Redesigning a nanobody against copper resistance protein C

The target is copper resistance protein C from Gammaproteobacteria.

Target sequence: MKKNILMCLLFLTLCQSHWVAAHAVITDYSLKITPIHVNDPAKVELRFNSQIELGLSQIFLVSKGDKHQLLQAVSGDKQGQIIVHIPPLEAGDYALRFKVFAADGHLTEDVIHFSVSK

Starting nanobody, numbered sequentially like the target: EVQLVESGGGLVQPGGSLRLSCAASGRSISILTMAWYRQAPGKGRELVAGITVEDITFYADSVKGRFTISRDNAKNTLYLQMNSLRPEDTAVYYCVAIDFGDDGDYDSGEPDEVYWGQGTLVTVSS

Predicted starting complex, target first:
Amino acid sequence: MKKNILMCLLFLTLCQSHWVAAHAVITDYSLKITPIHVNDPAKVELRFNSQIELGLSQIFLVSKGDKHQLLQAVSGDKQGQIIVHIPPLEAGDYALRFKVFAADGHLTEDVIHFSVSK
Amino acid sequence: EVQLVESGGGLVQPGGSLRLSCAASGRSISILTMAWYRQAPGKGRELVAGITVEDITFYADSVKGRFTISRDNAKNTLYLQMNSLRPEDTAVYYCVAIDFGDDGDYDSGEPDEVYWGQGTLVTVSS
């Protein structure tokens, strides 16, 4: 009984250290409304619930065969707004995988899937 | 598994200079994205400066031209040279390291890790 309580307290302490920081959660993105067309470079807007430190963040284009390409991005005019630069793409299925560092020091990963059609 | 220890903080007059150090252990800083954050009393943490694995540097607008981030991979140490210090630079300064894991052509499944130092106090006052 007492040993189990001690082990639970140690386990809870470890779990609590992983949950202290706030998360950057995506709240909207332009691909829901504005599709990307074949061979057209595009700018994709991502909106987060908090400010993103782009210099500490990575945004990837994921293509067929699990190929990752690091994308360029800039901060937009609004808090939590990120503009991602998409190169010209062939028709197919893709994803944006982003590892974003929030201004308060939390790293969050998420994925948005999209298609490019003729 | 990365430990970060900051040093070099202290009391300095306005217009003065300080150099902060962040000694890292457990992993080479050559493969880490690193940054300095600061937290003034009663305020949230804010980014001061960062440096990528490719040695690309970036700064908060409030410190551009006055602060310089650098690192010495042989000493496994990150630096912040602070010049022309102002009272509003008074804060606890934190070293941060981000290990993004292996995300080449194939996801290795290694988790990303964020490490924080304990902080060093910089006070700018007459």

All structures here, and the effect of every change, come from computational prediction rather than measurement.

Problem. The nanobody's Val96 grazes target Phe101, and its Asp103 forms a salt bridge with target Arg97. What happens with tryptophan in place of Val96 and isoleucine in place of Asp103?

Solution. Predicted binding is far weaker, and the starting design remains the running best. The variant has no reliable pose. Tryptophan may be too bulky here, but its effect cannot be separated from the isoleucine's.

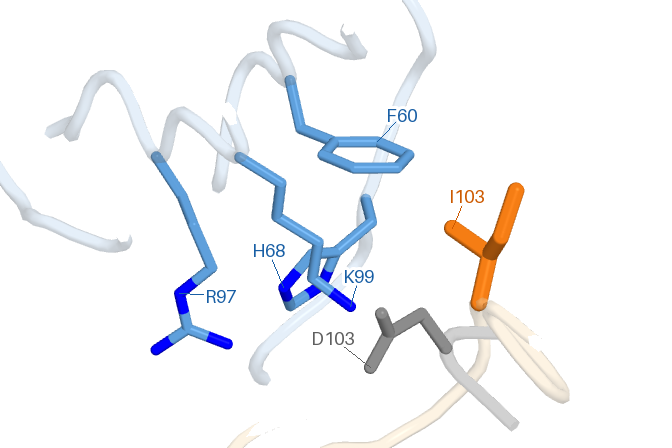
Isoleucine (orange) in place of Asp103 (gray), with target His68, Arg97 and Lys99 in blue. Only one of the repeated predictions is pictured each time, with dashes for its possible hydrogen bonds; the description keeps to bonds found in a majority of the models.

Problem. Binder Phe58, in CDR2, rests on target Gly55 and Leu56. Binder Phe100, in CDR3, lies against target Ser57, Gln58, Lys99 and Leu107, with a backbone hydrogen bond to that lysine. How does a variant fare with leucine in place of Phe58 and tryptophan in place of Phe100?

Solution. It is a much poorer predicted binder and is dropped. Its placement is uncertain although both side chains remain hydrophobic, suggesting that shape matters in at least one position.

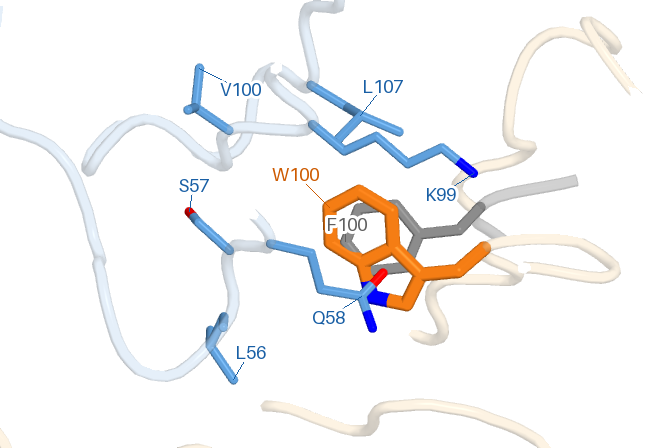
Tryptophan in place of Phe100, near target Gln58, Lys99 and Leu107.

Problem. Binder Thr33, in CDR1, touches target Leu56. Binder Asp112, in CDR3, forms a salt bridge with target Lys99, contacts target Leu107 and sits near the like-charged target Glu109. What follows from phenylalanine in place of Thr33, leucine in place of Asp112 and glutamine in place of Phe100?

Solution. The changes are predicted to impair binding severely, so none is kept. No dependable pose emerges. Crowding, the lost salt bridge and the lost aromatic packing are all plausible causes.

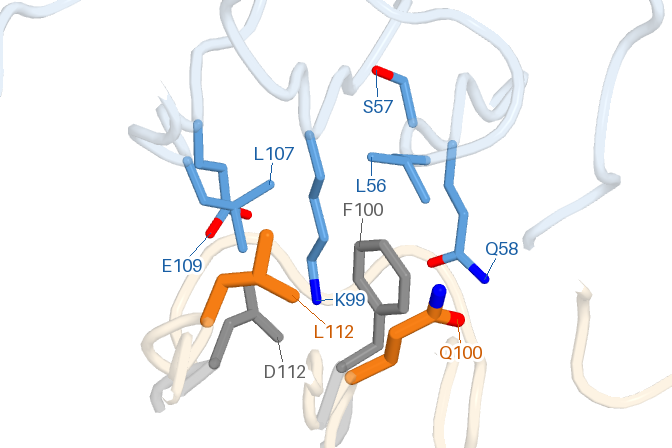
Glutamine in place of Phe100 and leucine in place of Asp112, overlaid near target Lys99, Leu107 and Glu109.

Problem. Target Leu56 meets binder Thr33 and, faintly, Met34, while target Phe101 and Leu107 meet binder Val114 in CDR3. What about leucine in place of Thr33, serine in place of Met34 and tyrosine in place of Val114?

Solution. Predicted binding is greatly reduced, and the running best stands. The new contacts are uncertain. The larger side chains may not fit, or serine may loosen the nanobody's core, which this methionine usually helps fill.

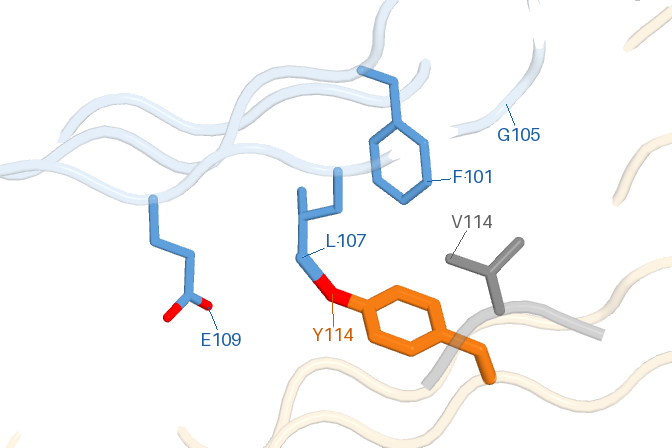
Tyrosine in place of Val114, beside target Phe101 and Leu107.

Problem. In CDR3, Asp103 pairs with target Arg97, and Asp105 brushes target His68. What is the effect of proline in place of Asp103 and leucine in place of Asp105?

Solution. Predicted binding is stronger, and this variant becomes the running best. Binder Pro103 rests against target His68 and makes a backbone hydrogen bond to it. Binder Leu105 contacts target Val62 and Val111, with a backbone hydrogen bond to target Asp66. Nonpolar packing and a stiffer loop may together outweigh the lost salt bridge.

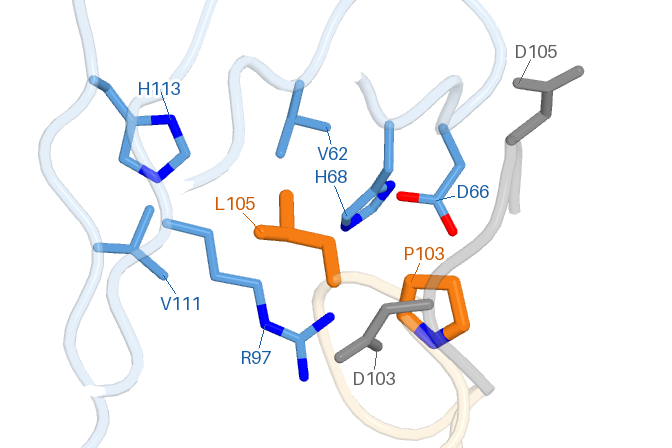
Proline in place of Asp103 and leucine in place of Asp105, overlaid near target Val62, His68, Arg97 and Val111.

Problem. Binder Ala35, in CDR1, shares target Leu56 with binder Phe58, while Tyr106 in CDR3 just reaches target His113. What results from phenylalanine in place of Ala35, tyrosine in place of Phe58 and glutamine in place of Tyr106?

Solution. Predicted binding is much weaker, and the changes are discarded. The complex cannot be modelled with confidence. A ring replacing alanine's methyl group could crowd target Leu56, and the added hydroxyl at binder position 58 may suit a nonpolar contact poorly.

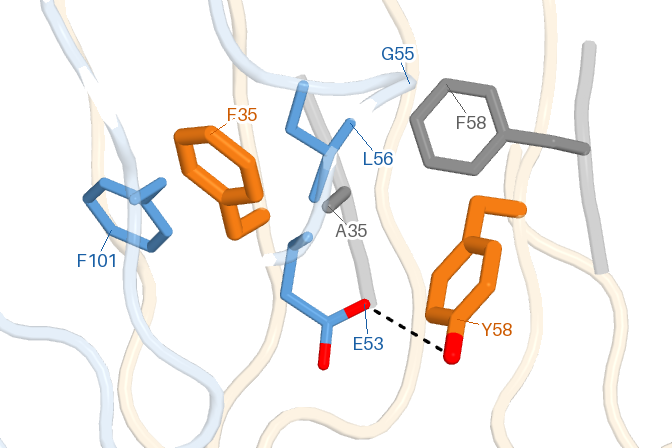
Tyrosine in place of Phe58 and phenylalanine in place of Ala35, near target Gly55, Leu56 and Phe101.

Problem. In the running best, neither Asp107 nor Gly109 of CDR3 touches the target consistently. What happens with tyrosine in place of Asp107 and tryptophan in place of Gly109?

Solution. This is a far poorer predicted binder, and it is set aside. It has no convincing pose, and lost contacts do not explain why. Perhaps the loop needs small or flexible residues here to take its shape.

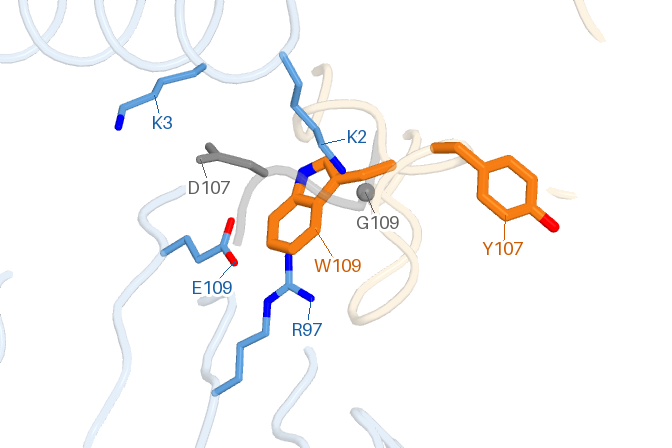
Tyrosine in place of Asp107 and tryptophan in place of Gly109, overlaid near target Lys2, Lys3, Arg97 and Glu109.

Problem. Binder Thr33 still touches target Leu56, and binder Val114 lies against target Phe101 and Leu107. How do tryptophan in place of Thr33 and tyrosine in place of Val114 perform?

Solution. Together they are predicted to impair binding greatly, so the running best is retained. No trustworthy contacts emerge. As with earlier enlargements at these positions, there may be too little room.

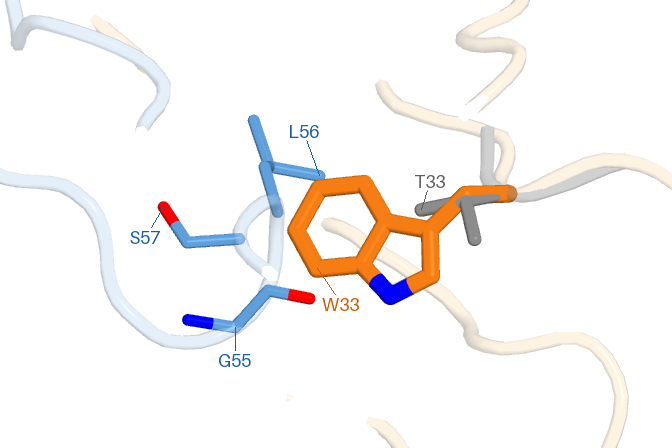
Tryptophan in place of Thr33, overlaid beside target Gly55, Leu56 and Ser57.

Problem. Binder Phe100 now contacts target Gln58, Lys99 and Leu107, and binder Pro103 sits against target His68. What comes of asparagine in place of Phe100 and serine in place of Pro103?

Solution. Predicted binding is sharply reduced, and neither change stays. The pose is unresolved. These small polar residues probably offer less packing surface, and serine would also relax the loop.

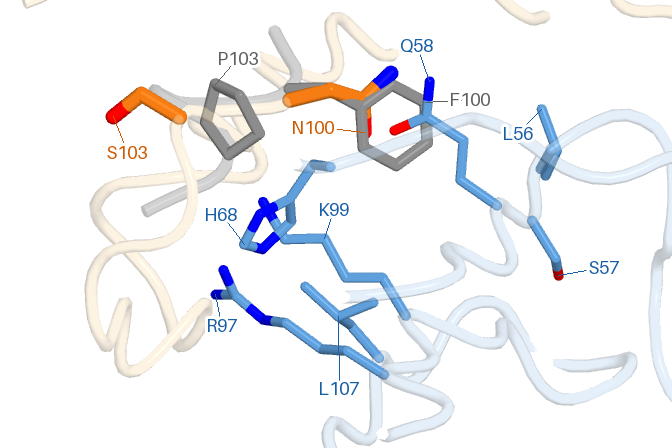
Asparagine in place of Phe100 and serine in place of Pro103, near target Gln58, His68 and Lys99.

Problem. Along the loop from Phe100, binder Leu105 touches target Val62 and Val111. What about proline in place of Phe100 and valine in place of Leu105?

Solution. The running best holds, as predicted binding is far weaker. The variant finds no clear pose. Proline removes the aromatic ring and restricts the backbone, a likely cost, though the shorter valine may contribute.

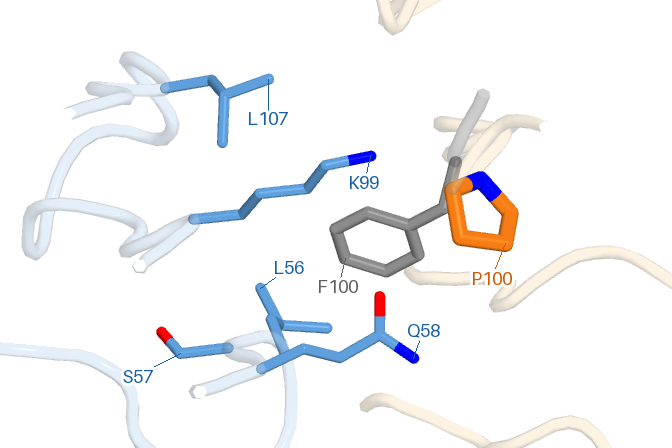
Proline in place of Phe100, near target Gln58, Lys99 and Leu107.

Problem. Binder Phe58 covers target Gly55 and Leu56, whereas binder Asp107 has no regular partner. What follows from histidine in place of Phe58 and isoleucine in place of Asp107?

Solution. The variant is a much poorer predicted binder and is left behind. Its contacts cannot be trusted. Histidine's smaller, more polar ring may match this patch badly, or isoleucine may disturb CDR3.

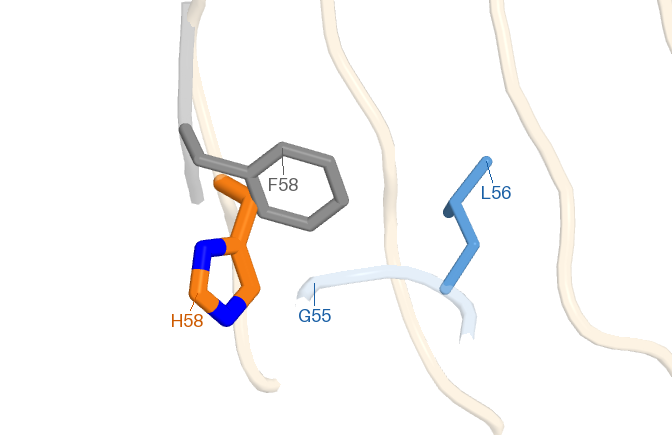
Histidine in place of Phe58, beside target Gly55 and Leu56.

Problem. Gly104 in CDR3 skims target Asp66, His68 and Arg97. How does tyrosine in place of Gly104 fare alongside leucine in place of Phe58, at the contact with target Gly55 and Leu56?

Solution. Predicted binding is greatly reduced, and both changes are dropped. The pose is again uncertain. Repeated losses suggest that binder Phe58 matters, although it has never been changed alone.

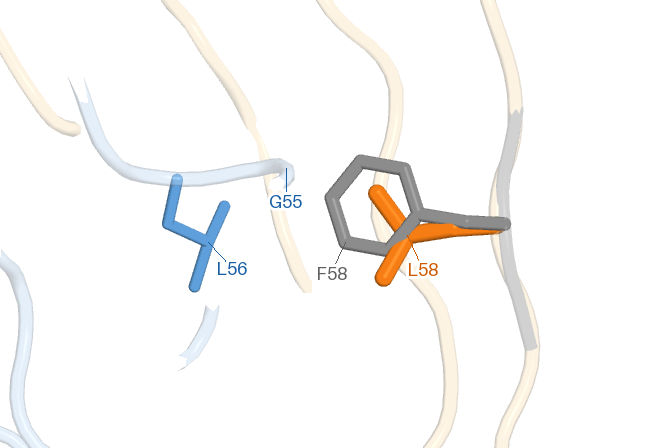
Leucine in place of Phe58, overlaid beside target Gly55 and Leu56.

Problem. Ile29 in CDR1 makes no lasting target contact, and binder Gly104 and Tyr106 make only glancing ones. What results from valine in place of Ile29, asparagine in place of Gly104 and proline in place of Tyr106?

Solution. Predicted binding is improved, and all three enter the running best. Binder Asn104 lies against target His68 and hydrogen-bonds to its backbone, while binder Val29 and Pro106 have no consistent partners. The amide's new bond is a plausible reason, but proline could also help by shaping the loop.

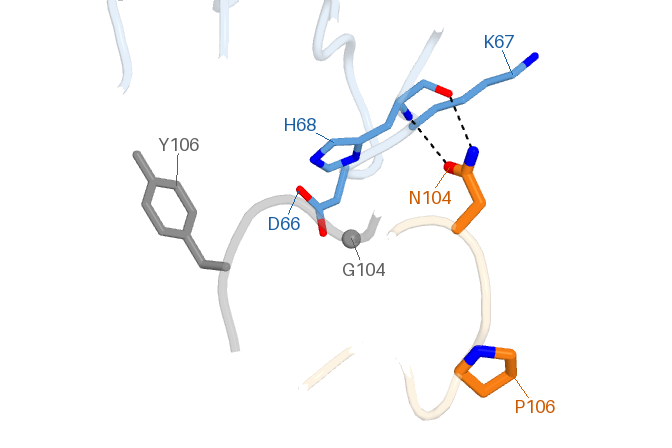
Asparagine in place of Gly104 and proline in place of Tyr106, overlaid near target Asp66, Lys67 and His68.

Problem. Binder Asp99 and Gly101 flank Phe100 without steadily touching the target. What is the effect of phenylalanine in place of Asp99 and alanine in place of Gly101?

Solution. The pair is predicted to improve binding and joins the running best. Binder Phe99 gains no stable contact, and binder Ala101 only grazes target Lys99, so contacts hardly explain the gain. The loop may hold its shape better.

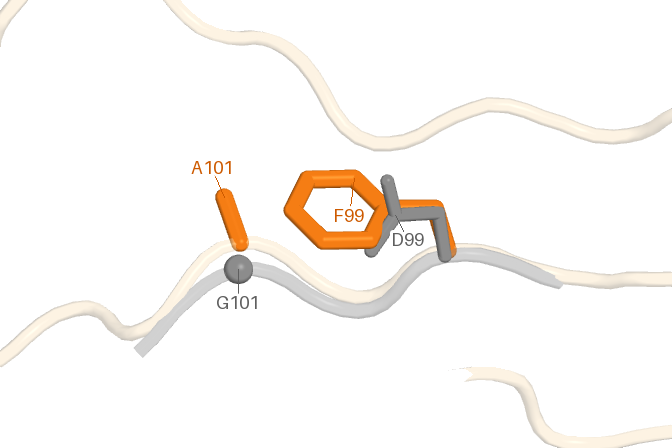
Phenylalanine in place of Asp99 and alanine in place of Gly101, with no target residue close enough to draw.

Problem. Binder Ala35 and Phe58 both meet target Leu56, and binder Val114 meets target Phe101 and Leu107. What happens with phenylalanine in place of Ala35, methionine in place of Phe58 and isoleucine in place of Val114?

Solution. Predicted binding is far weaker, so none is adopted. No reliable pose is found. All three positions stay hydrophobic, which points to excess bulk or the loss of the flat ring at binder position 58.

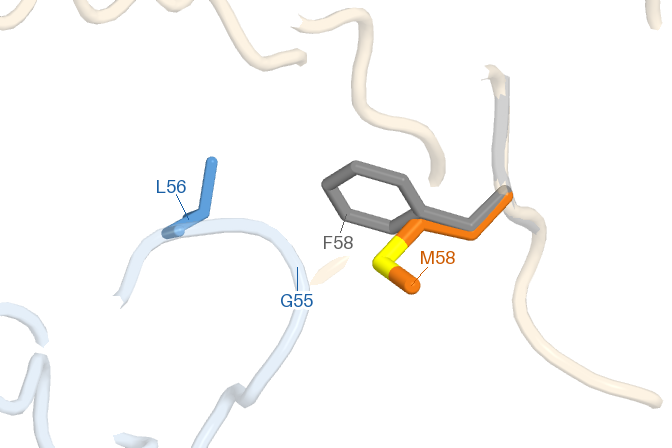
Methionine in place of Phe58, overlaid beside target Gly55 and Leu56.

The best design overall is a far better predicted binder than the start, with a confidently modelled interface. It carries Val29, Phe99, Ala101, Pro103, Asn104, Leu105 and Pro106.

Final sequence: EVQLVESGGGLVQPGGSLRLSCAASGRSVSILTMAWYRQAPGKGRELVAGITVEDITFYADSVKGRFTISRDNAKNTLYLQMNSLRPEDTAVYYCVAIFFADPNLPDSGEPDEVYWGQGTLVTVSS

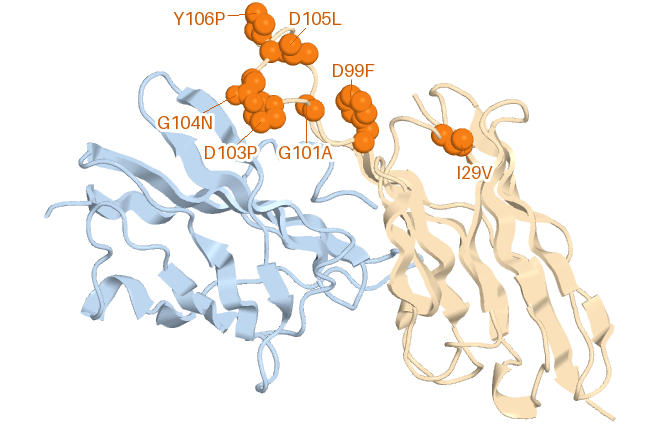
The final complex, with the target pale blue, the binder pale orange and side chains that differ from the start as orange spheres.

The predictions favor a close, largely nonpolar fit around target Leu56, Phe101 and Leu107. Binder Thr33, Ala35, Tyr37, Phe58, Ile98 and Phe100 surround target Leu56, while binder Val114 spans the other two and binder Asp112 pairs with target Lys99. The framework adds contacts from Arg45, Leu47 and Trp116. The favored binder keeps small side chains at 33, 35 and 114, phenylalanine at 58 and 100, and an acid at 112.

The predicted gains accompany a less acidic, probably stiffer CDR3, with Pro103 and Asn104 against target His68. Binder Leu105 is retained, although its earlier contacts are not among those of the final interface. The predictions argue against enlarging the small contact residues, replacing binder Phe58 or Phe100, or adding bulk at binder positions 96, 107 and 109. Because every variant combined changes, each of these single-position preferences remains an inference.